# Shaping a nanobody against proteasome assembly chaperone 3

A methionine on a loop, beside strands rich in valine and leucine, marks the surface of our target, human proteasome assembly chaperone 3. All structures and outcomes here are computed predictions, untested by experiment.

Target sequence: MEDTPLVISKQKTEVVCGVPTQVVCTAFSSHILVVVTQFGKMGTLVSLEPSSVASDVSKPVLTTKVLLGQDEPLIHVFAKNLVAFVSQEAGNRAVLLAVAVKDKSMEGLKALREVIRVCQVW

Starting nanobody: EVQLVESGGGLVQPGGSLTLSCAASGFTYGPLVMAWYRQAPGKKRELVAGVLIVGFTNYMDSVKGRFTISRDNAKNSVYLQMNSLRAEDTAVYYCAALALTSRGLLRNYWGQGTLVTVSS

Modelled complex:
């Protein structure tokens, strides 16, 4: 059985709703690091941790914490909507999200998820 | 033993420059984030600048264009070049790191702080 390297990284730059946007995904054994940035900024750092206390083992509840940056309710909802699929597809690995995006509309969100999928490392 | 060791603080006149350094040791993996925070007397600790392991940076608005954060991943070190210093930059500056433990847990680590005083 071939092991996947502990550090696997992909990146892509796309224009998202008129704004040049860079996405970097890096795989670690217990985490996926996802960076979604505009203008080369780190932005807000959010940890998304799956909970085994949830009733459905195949779809665990994600708990979010803001580790750096402004802790507002919108960022928690945005982070979950942006990268919950990453945790689910990555065998319930936690996600560390660095996000610097001003436009948090659903149109922008959908476009960003597509770029993240281009950078799939899970 | 994880350690973060700051250096480079001191007394400087307004308009002057200082370079802060922080050497990180004892990590199994390089820190995912390294950052500088500061705390002035009577104020809350605030993020000054941060840098991801992949090189992206963040700055608080009041230091943009004057401060530059950089990191050396081979040495697990972070630097803060502070130019055009102002009296309001007077604070204790703390190095911080966010890193995975060998068990895959995220942990924050803090240095002891280094004092920067900007005074005529």
């Amino acid at each position: 059985m071939e092991d996947t390297p502990l550090v696997i990284s992909k990146q892509k730059t796309e224009v998202v709703c008129g704004v040049p946007t860079q996405v970097v995904c890096t795989a670690f054994s217990s985490h996926i690091l996802v960076v979604v940035t505009q203008f080369g900024k780190m932005g807000t750092l959010v940890s998304l941790e799956p909970s085994s206390v949830a009733s459905d083992v195949s779809k665990p509840v994600l708990t979010t914490k803001v580790l750096l940056g402004q802790d507002e309710p919108l960022i928690h909802v945005f982070a979950k909507n942006l990268v919950a699929f990453v945790s689910q597809e990555a065998g319930n690995r936690a996600v560390l999200l660095a996000v610097a995006v001003k436009d948090k509309s659903m149109e922008g969100l959908k476009a960003l998820r597509e770029v993240i999928r281009v950078c799939q490392v899970w | 033993e994880v350690q973060l060791v700051e250096s480079g603080g001191g007394l400087v006149q307004p308009g002057g420059s200082l370079t802060l350094s922080c050497a990180a040791s004892g990590f199994t993996y390089g820190p995912l984030v390294m950052a500088w925070y500061r705390q002035a007397p009577g104020k809350k600790r605030e993020l000054v600048a941060g840098v991801l392991i992949v090189g992206f940076t963040n700055y608080m608005d009041s230091v943009k264009g004057r401060f530059t954060i950089s990191r050396d991943n081979a040495k697990n070190s972070v630097y803060l070049q502070m130019n055009s210093l102002r009296a309001e930059d007077t604070a204790v500056y703390y190095c911080a790191a966010l890193a995975l433990t060998s068990r895959g847990l995220l942990r924050n680590y803090w240095g002891q702080g280094t004092l920067v005083t900007v005074s005529s």

Numbering runs sequentially along each chain, without an antibody scheme. Every substitution is in the binder, whose three binding loops are CDR1, CDR2 and CDR3.

1. Does p.Phe56His in CDR2 affect binding? The starting design has no reliable placement on the target, so the partners of its Phe56 are unknown. The smaller, more polar ring doesn't appear to matter: predicted binding stays poor.

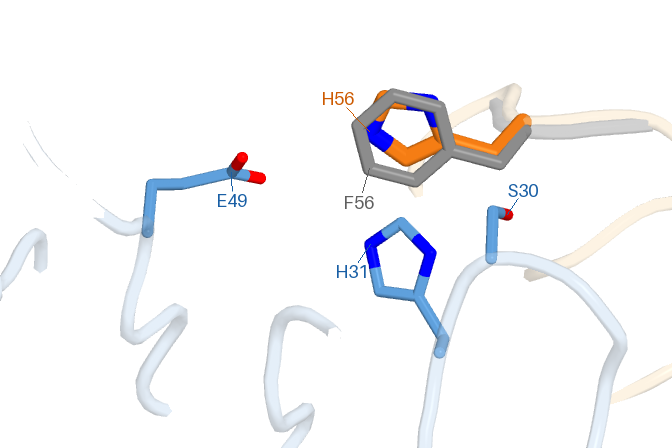
Substitution p.Phe56His with the old binder overlaid on the new pose, showing the old side chain in gray, the new in orange and target Ser30, His31 and Glu49 in blue. In every panel, a dashed line is a polar contact in that particular model; the text counts only contacts that most of the models share.

2. Does p.Phe56Trp, which enlarges that same ring, bind less or more avidly than the start? Equally poorly, by prediction. Extra aromatic surface does not settle the binder.

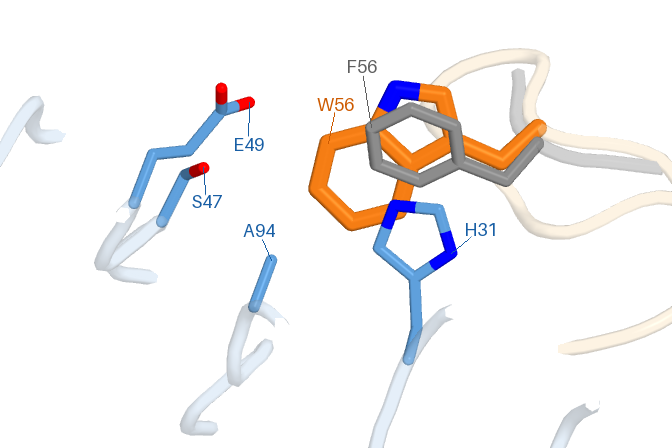
Overlay for p.Phe56Trp, with target His31, Ser47, Glu49 and Ala94.

3. Is binding better after p.Leu52Thr, which makes a CDR2 residue with no known partners shorter and more polar? The prediction is unchanged, and the binder's placement remains uncertain.

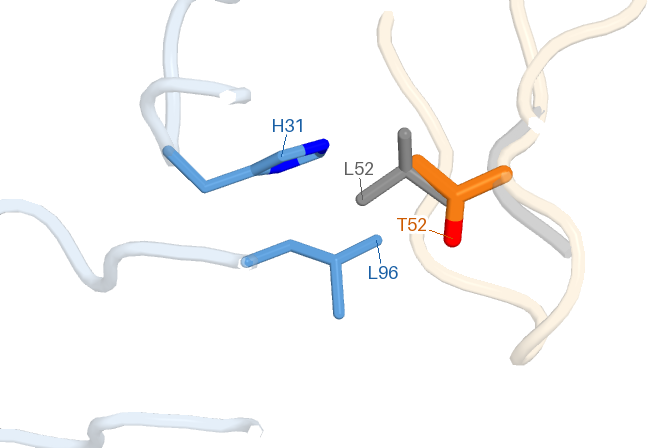
Overlay for p.Leu52Thr, with target His31 and Leu96.

4. Does p.Val54Asn, putting an amide in place of a nonpolar CDR2 side chain, affect binding? It doesn't seem to. The variant is predicted to fare as poorly as the start, with no dependable contacts before or after.

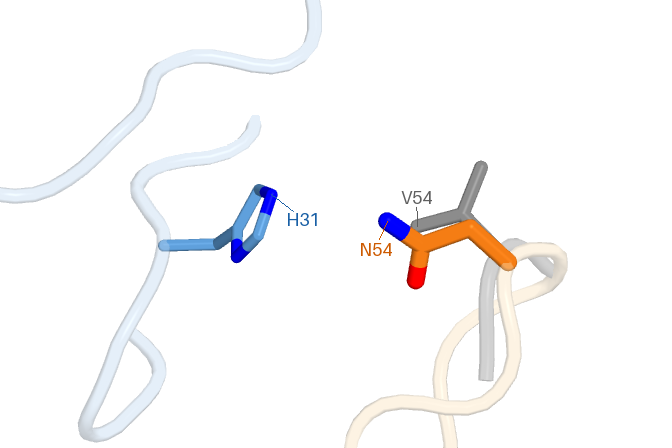
Overlay for p.Val54Asn, with target His31.

5. Does p.Leu32Met, which gives CDR1 a more flexible hydrophobic side chain, tighten or loosen binding? Neither, as modelled. There is still no trustworthy interface to interpret.

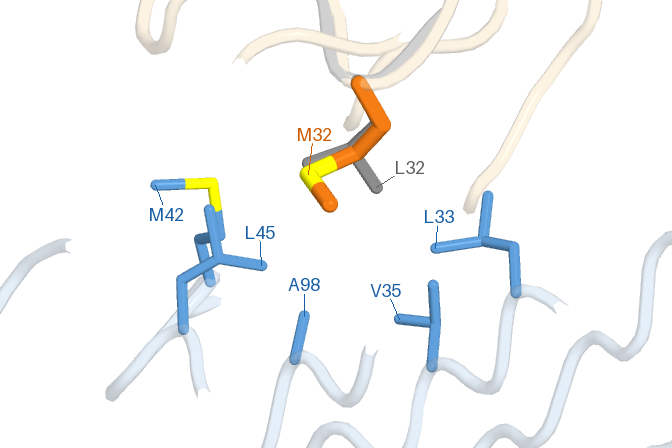
Overlay for p.Leu32Met, with target Leu33, Val35, Met42, Leu45 and Ala98.

6. Is binding better after p.Asn58Trp, which trades a small CDR2 amide for a large ring? No, it is predicted to be just as poor, and the binder stays unsettled.

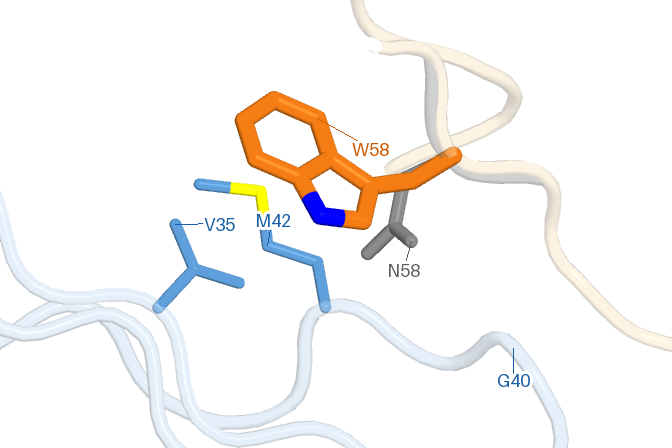
Overlay for p.Asn58Trp, with target Val35, Gly40 and Met42.

7. Does restricting the backbone there with p.Asn58Pro make a difference? Apparently not: computed binding is equally poor, with no clear placement. The start remains the best design so far.

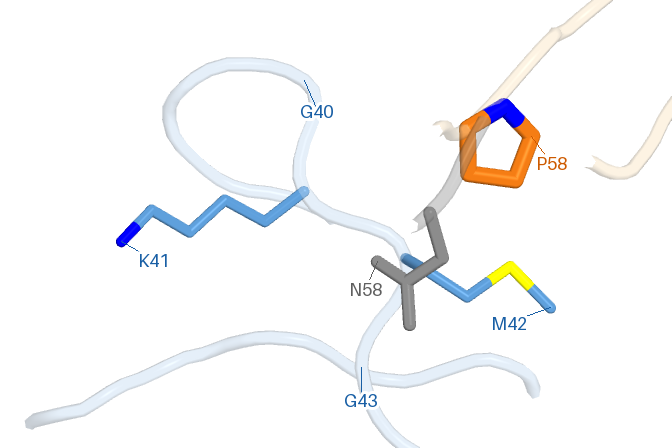
Substitution p.Asn58Pro, with target Gly40, Lys41, Met42 and Gly43.

8. Does p.Gly30Asn, replacing a CDR1 glycine with no known partners, bind less or more avidly? More avidly, by prediction, and the substitution is kept. The binder now has a defined placement, yet its Asn30 makes no consistent contact with the target, so direct contacts don't explain the gain. Removing a flexible glycine may steady the loop.

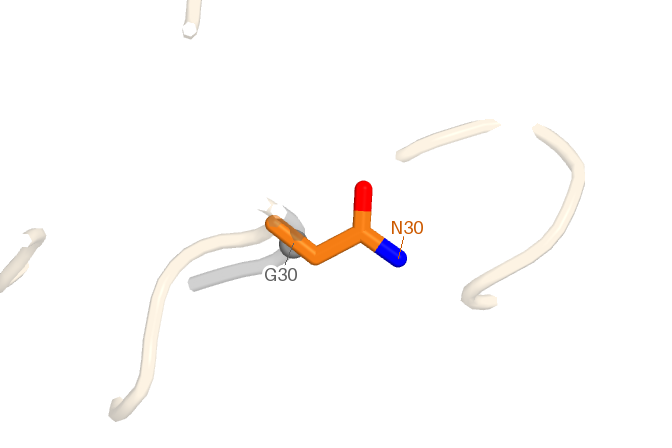
Substitution p.Gly30Asn, with no target residue near enough to draw.

9. Is binding better after adding p.Asn58Asp? In the best design so far, Asn58 rests against target Met42 and Gly43 and hydrogen-bonds to the Gly43 backbone. No, predicted binding is far worse, and the variant is dropped. The defined placement is lost, perhaps because a negative charge is costly to bury beside methionine and backbone carbonyls.

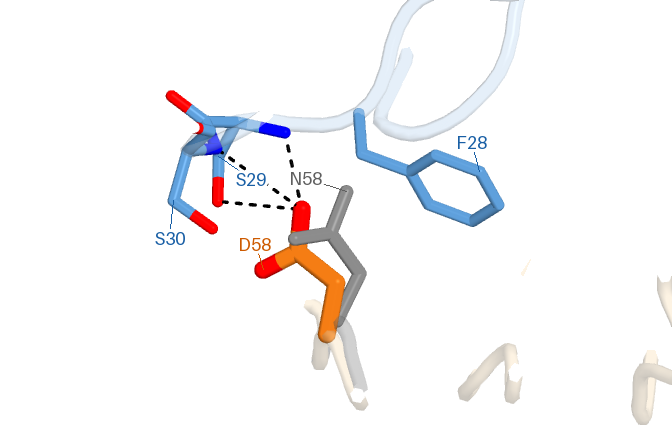
Overlay for p.Asn58Asp, with target Phe28, Ser29 and Ser30.

10. Does p.Leu32Val, shortening a CDR1 side chain that touches target Phe28 and Leu96, affect binding? It seems to: predicted binding improves, and valine is carried forward. Val32 keeps both partners and adds target Leu33. Binder Val33 now meets target Leu68, binder Leu52 reaches target Val35, and binder Leu106 shifts from target His31 to Leu96. The smaller residue probably lets the loops sit closer to the hydrophobic strands.

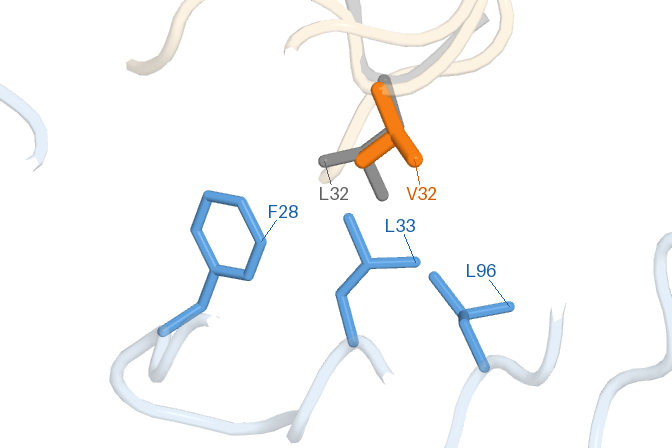
Substitution p.Leu32Val, with target Phe28, Leu33 and Leu96.

11. Does p.Leu100Gln bind less or more avidly, given that this CDR3 leucine lies against target Phe28 and His31? Far less avidly, as modelled, so leucine stays. Gln100 retains only Phe28, and the recent contacts of binder Val33 and Leu52 disappear. Binder Tyr29 and Asn30 reach target Asp3, and binder Lys64 moves away from the like charge of target Lys41, but these changes do not compensate. A polar amide likely suits the two rings poorly.

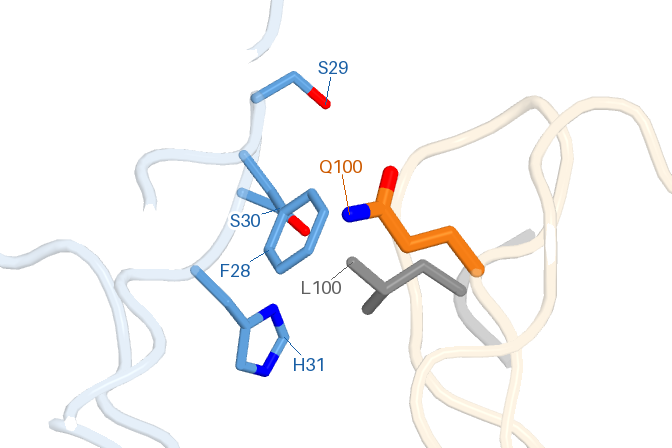
Substitution p.Leu100Gln, with target Phe28, Ser29, Ser30 and His31.

12. Is binding better after p.Asn58Ile, replacing the amide that touches target Met42 and bonds to the Gly43 backbone? It is predicted to be about the same, and asparagine stays. Ile58 still touches Met42 but lacks the hydrogen bond, while binder Val33 and Leu52 lose target Leu68 and Val35, respectively. The bond thus looks dispensable, which suggests that aspartate's problem is its charge.

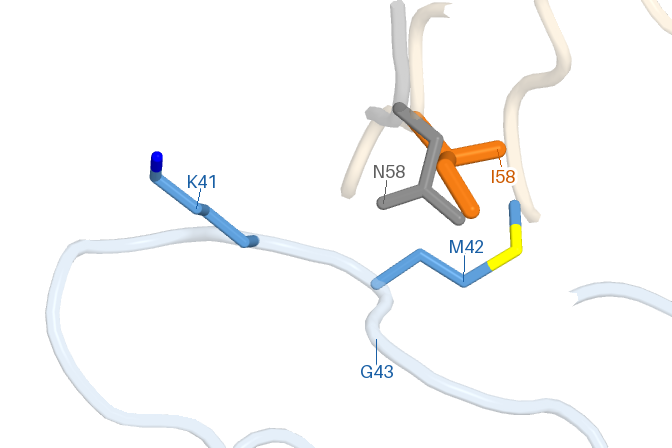
Substitution p.Asn58Ile, with target Lys41, Met42 and Gly43.

13. Does p.Phe56Asn affect binding? This CDR2 ring now lies against target Gln22, Val24, Val35, Thr37, Gly40 and Met42. It seems to: modelled binding improves, and the substitution is kept. Asn56 hydrogen-bonds to target Thr37 and the Lys41 backbone while nestling against Gly40, Lys41 and Met42. Binder Thr28, Tyr29 and Val54 gain contacts with target Pro5, Val7 and Val35, respectively. A small amide plausibly satisfies polar groups at this loop that a phenyl ring can only cover.

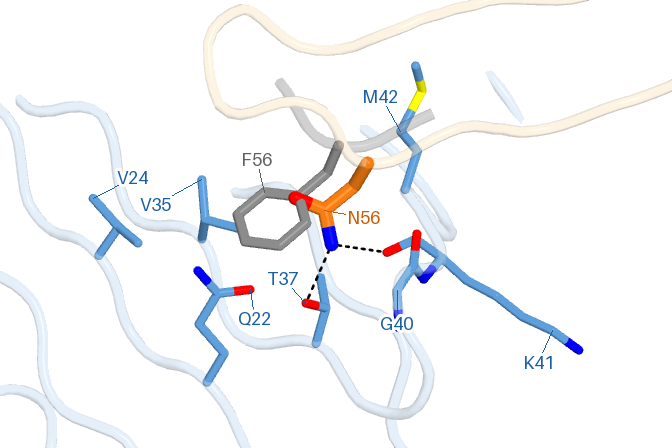
Substitution p.Phe56Asn, with target Gln22, Val24, Val35, Thr37, Gly40, Lys41 and Met42.

14. Does p.Val54Ile, adding one carbon where CDR2 meets target Val24 and Val35, bind less or more avidly? Much less avidly, by prediction, so valine stays. Ile54 keeps both partners and binder Asn56 gains packing against target Thr37, but binder Thr28 loses target Pro5 and binder Val32 loses target Leu96. The added bulk may tilt CDR1 away from the surface.

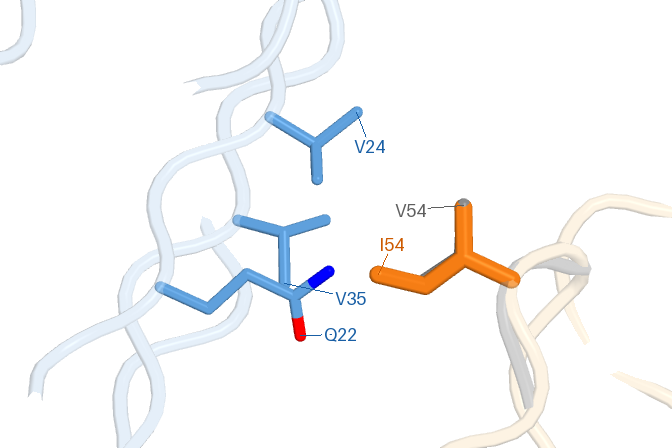
Substitution p.Val54Ile, with target Gln22, Val24 and Val35.

15. Is binding better after p.Leu100Ile, which moves the branch in the CDR3 side chain touching target Phe28 and His31? Better, yes, as computed, and isoleucine is carried forward. Ile100 holds the same partners, binder Tyr29 gains a hydrogen bond to the backbone of target Ser29, and binder Val32 renews its contact with Phe28. Changing shape while staying nonpolar may help neighbouring CDR1 seat itself.

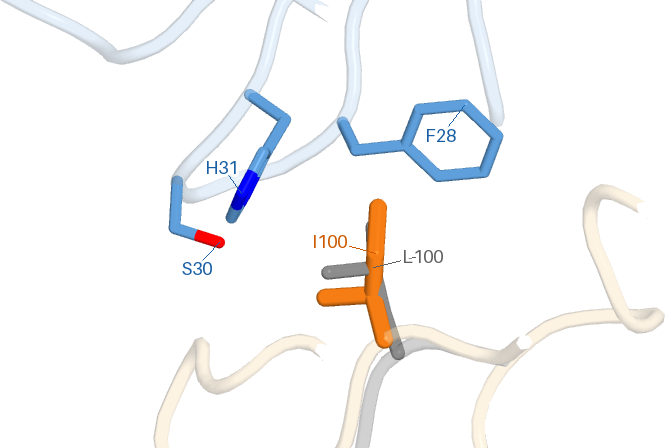
Substitution p.Leu100Ile, with target Phe28, Ser30 and His31.

16. Does p.Leu52Arg, at the CDR2 position contacting target Val35, Met42 and Ala98, affect binding? It seems to: predicted binding weakens sharply, and leucine stays. The binder can no longer be placed reliably, probably because this nonpolar patch cannot accommodate a long, charged side chain.

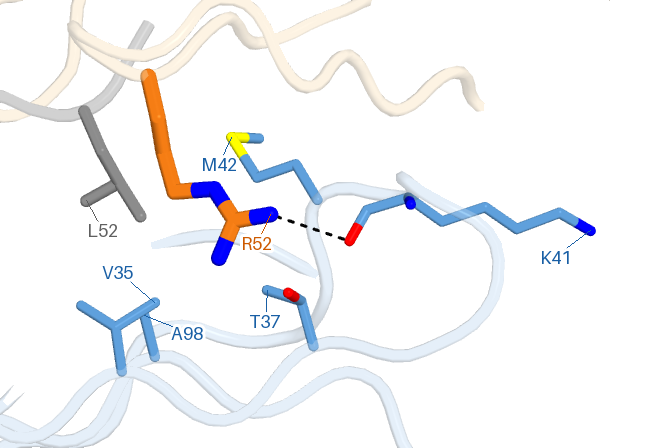
Overlay for p.Leu52Arg, with target Val35, Thr37, Lys41, Met42 and Ala98.

The best design overall is p.Gly30Asn/p.Leu32Val/p.Phe56Asn/p.Leu100Ile. It is predicted to bind far better than the start, with a confidently modelled interface.

Final nanobody: EVQLVESGGGLVQPGGSLTLSCAASGFTYNPVVMAWYRQAPGKKRELVAGVLIVGNTNYMDSVKGRFTISRDNAKNSVYLQMNSLRAEDTAVYYCAALAITSRGLLRNYWGQGTLVTVSS

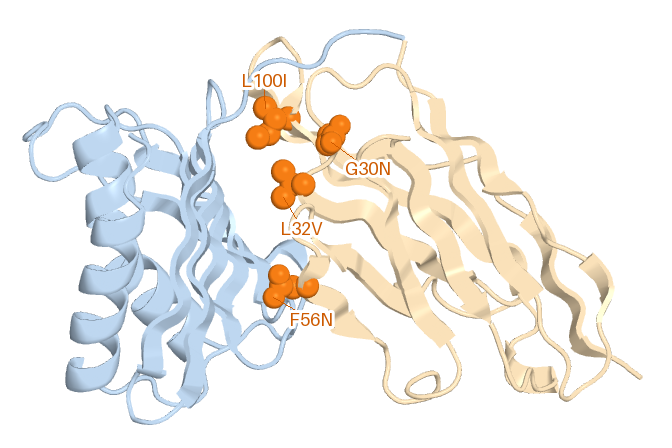
The final complex, with the target in pale blue, the binder in pale orange and side chains that differ from the start as orange spheres.

What does this target want from a binder? The predictions favor a closely fitted nonpolar centre. Binder Val32 covers target Phe28, Leu33 and Leu96, while binder Ile100 meets target Phe28 and His31. Binder Leu52 and Val54 share target Val35, with Leu52 also reaching Met42 and Ala98. Binder Val33 and Leu106 extend the patch to target Leu68 and Leu96.

Around that centre, the predictions favor neutral hydrogen-bonding groups. Binder Asn56 bonds to target Gln22, Thr37 and the Lys41 backbone, and binder Thr57 and Asn58 bond to the backbone around target Met42, although isoleucine serves about as well at 58. Binder Tyr29 and the Gly104 backbone engage target Ser29 and Ser30, respectively. At binder position 30, asparagine is preferred to glycine even without a steady contact.

The predictions argue against arginine at binder position 52, aspartate at 58, a polar amide at 100 and extra bulk at 54. At the nonpolar positions, fit appears to count for more than size, and a single carbon or a shifted branch can change the outcome.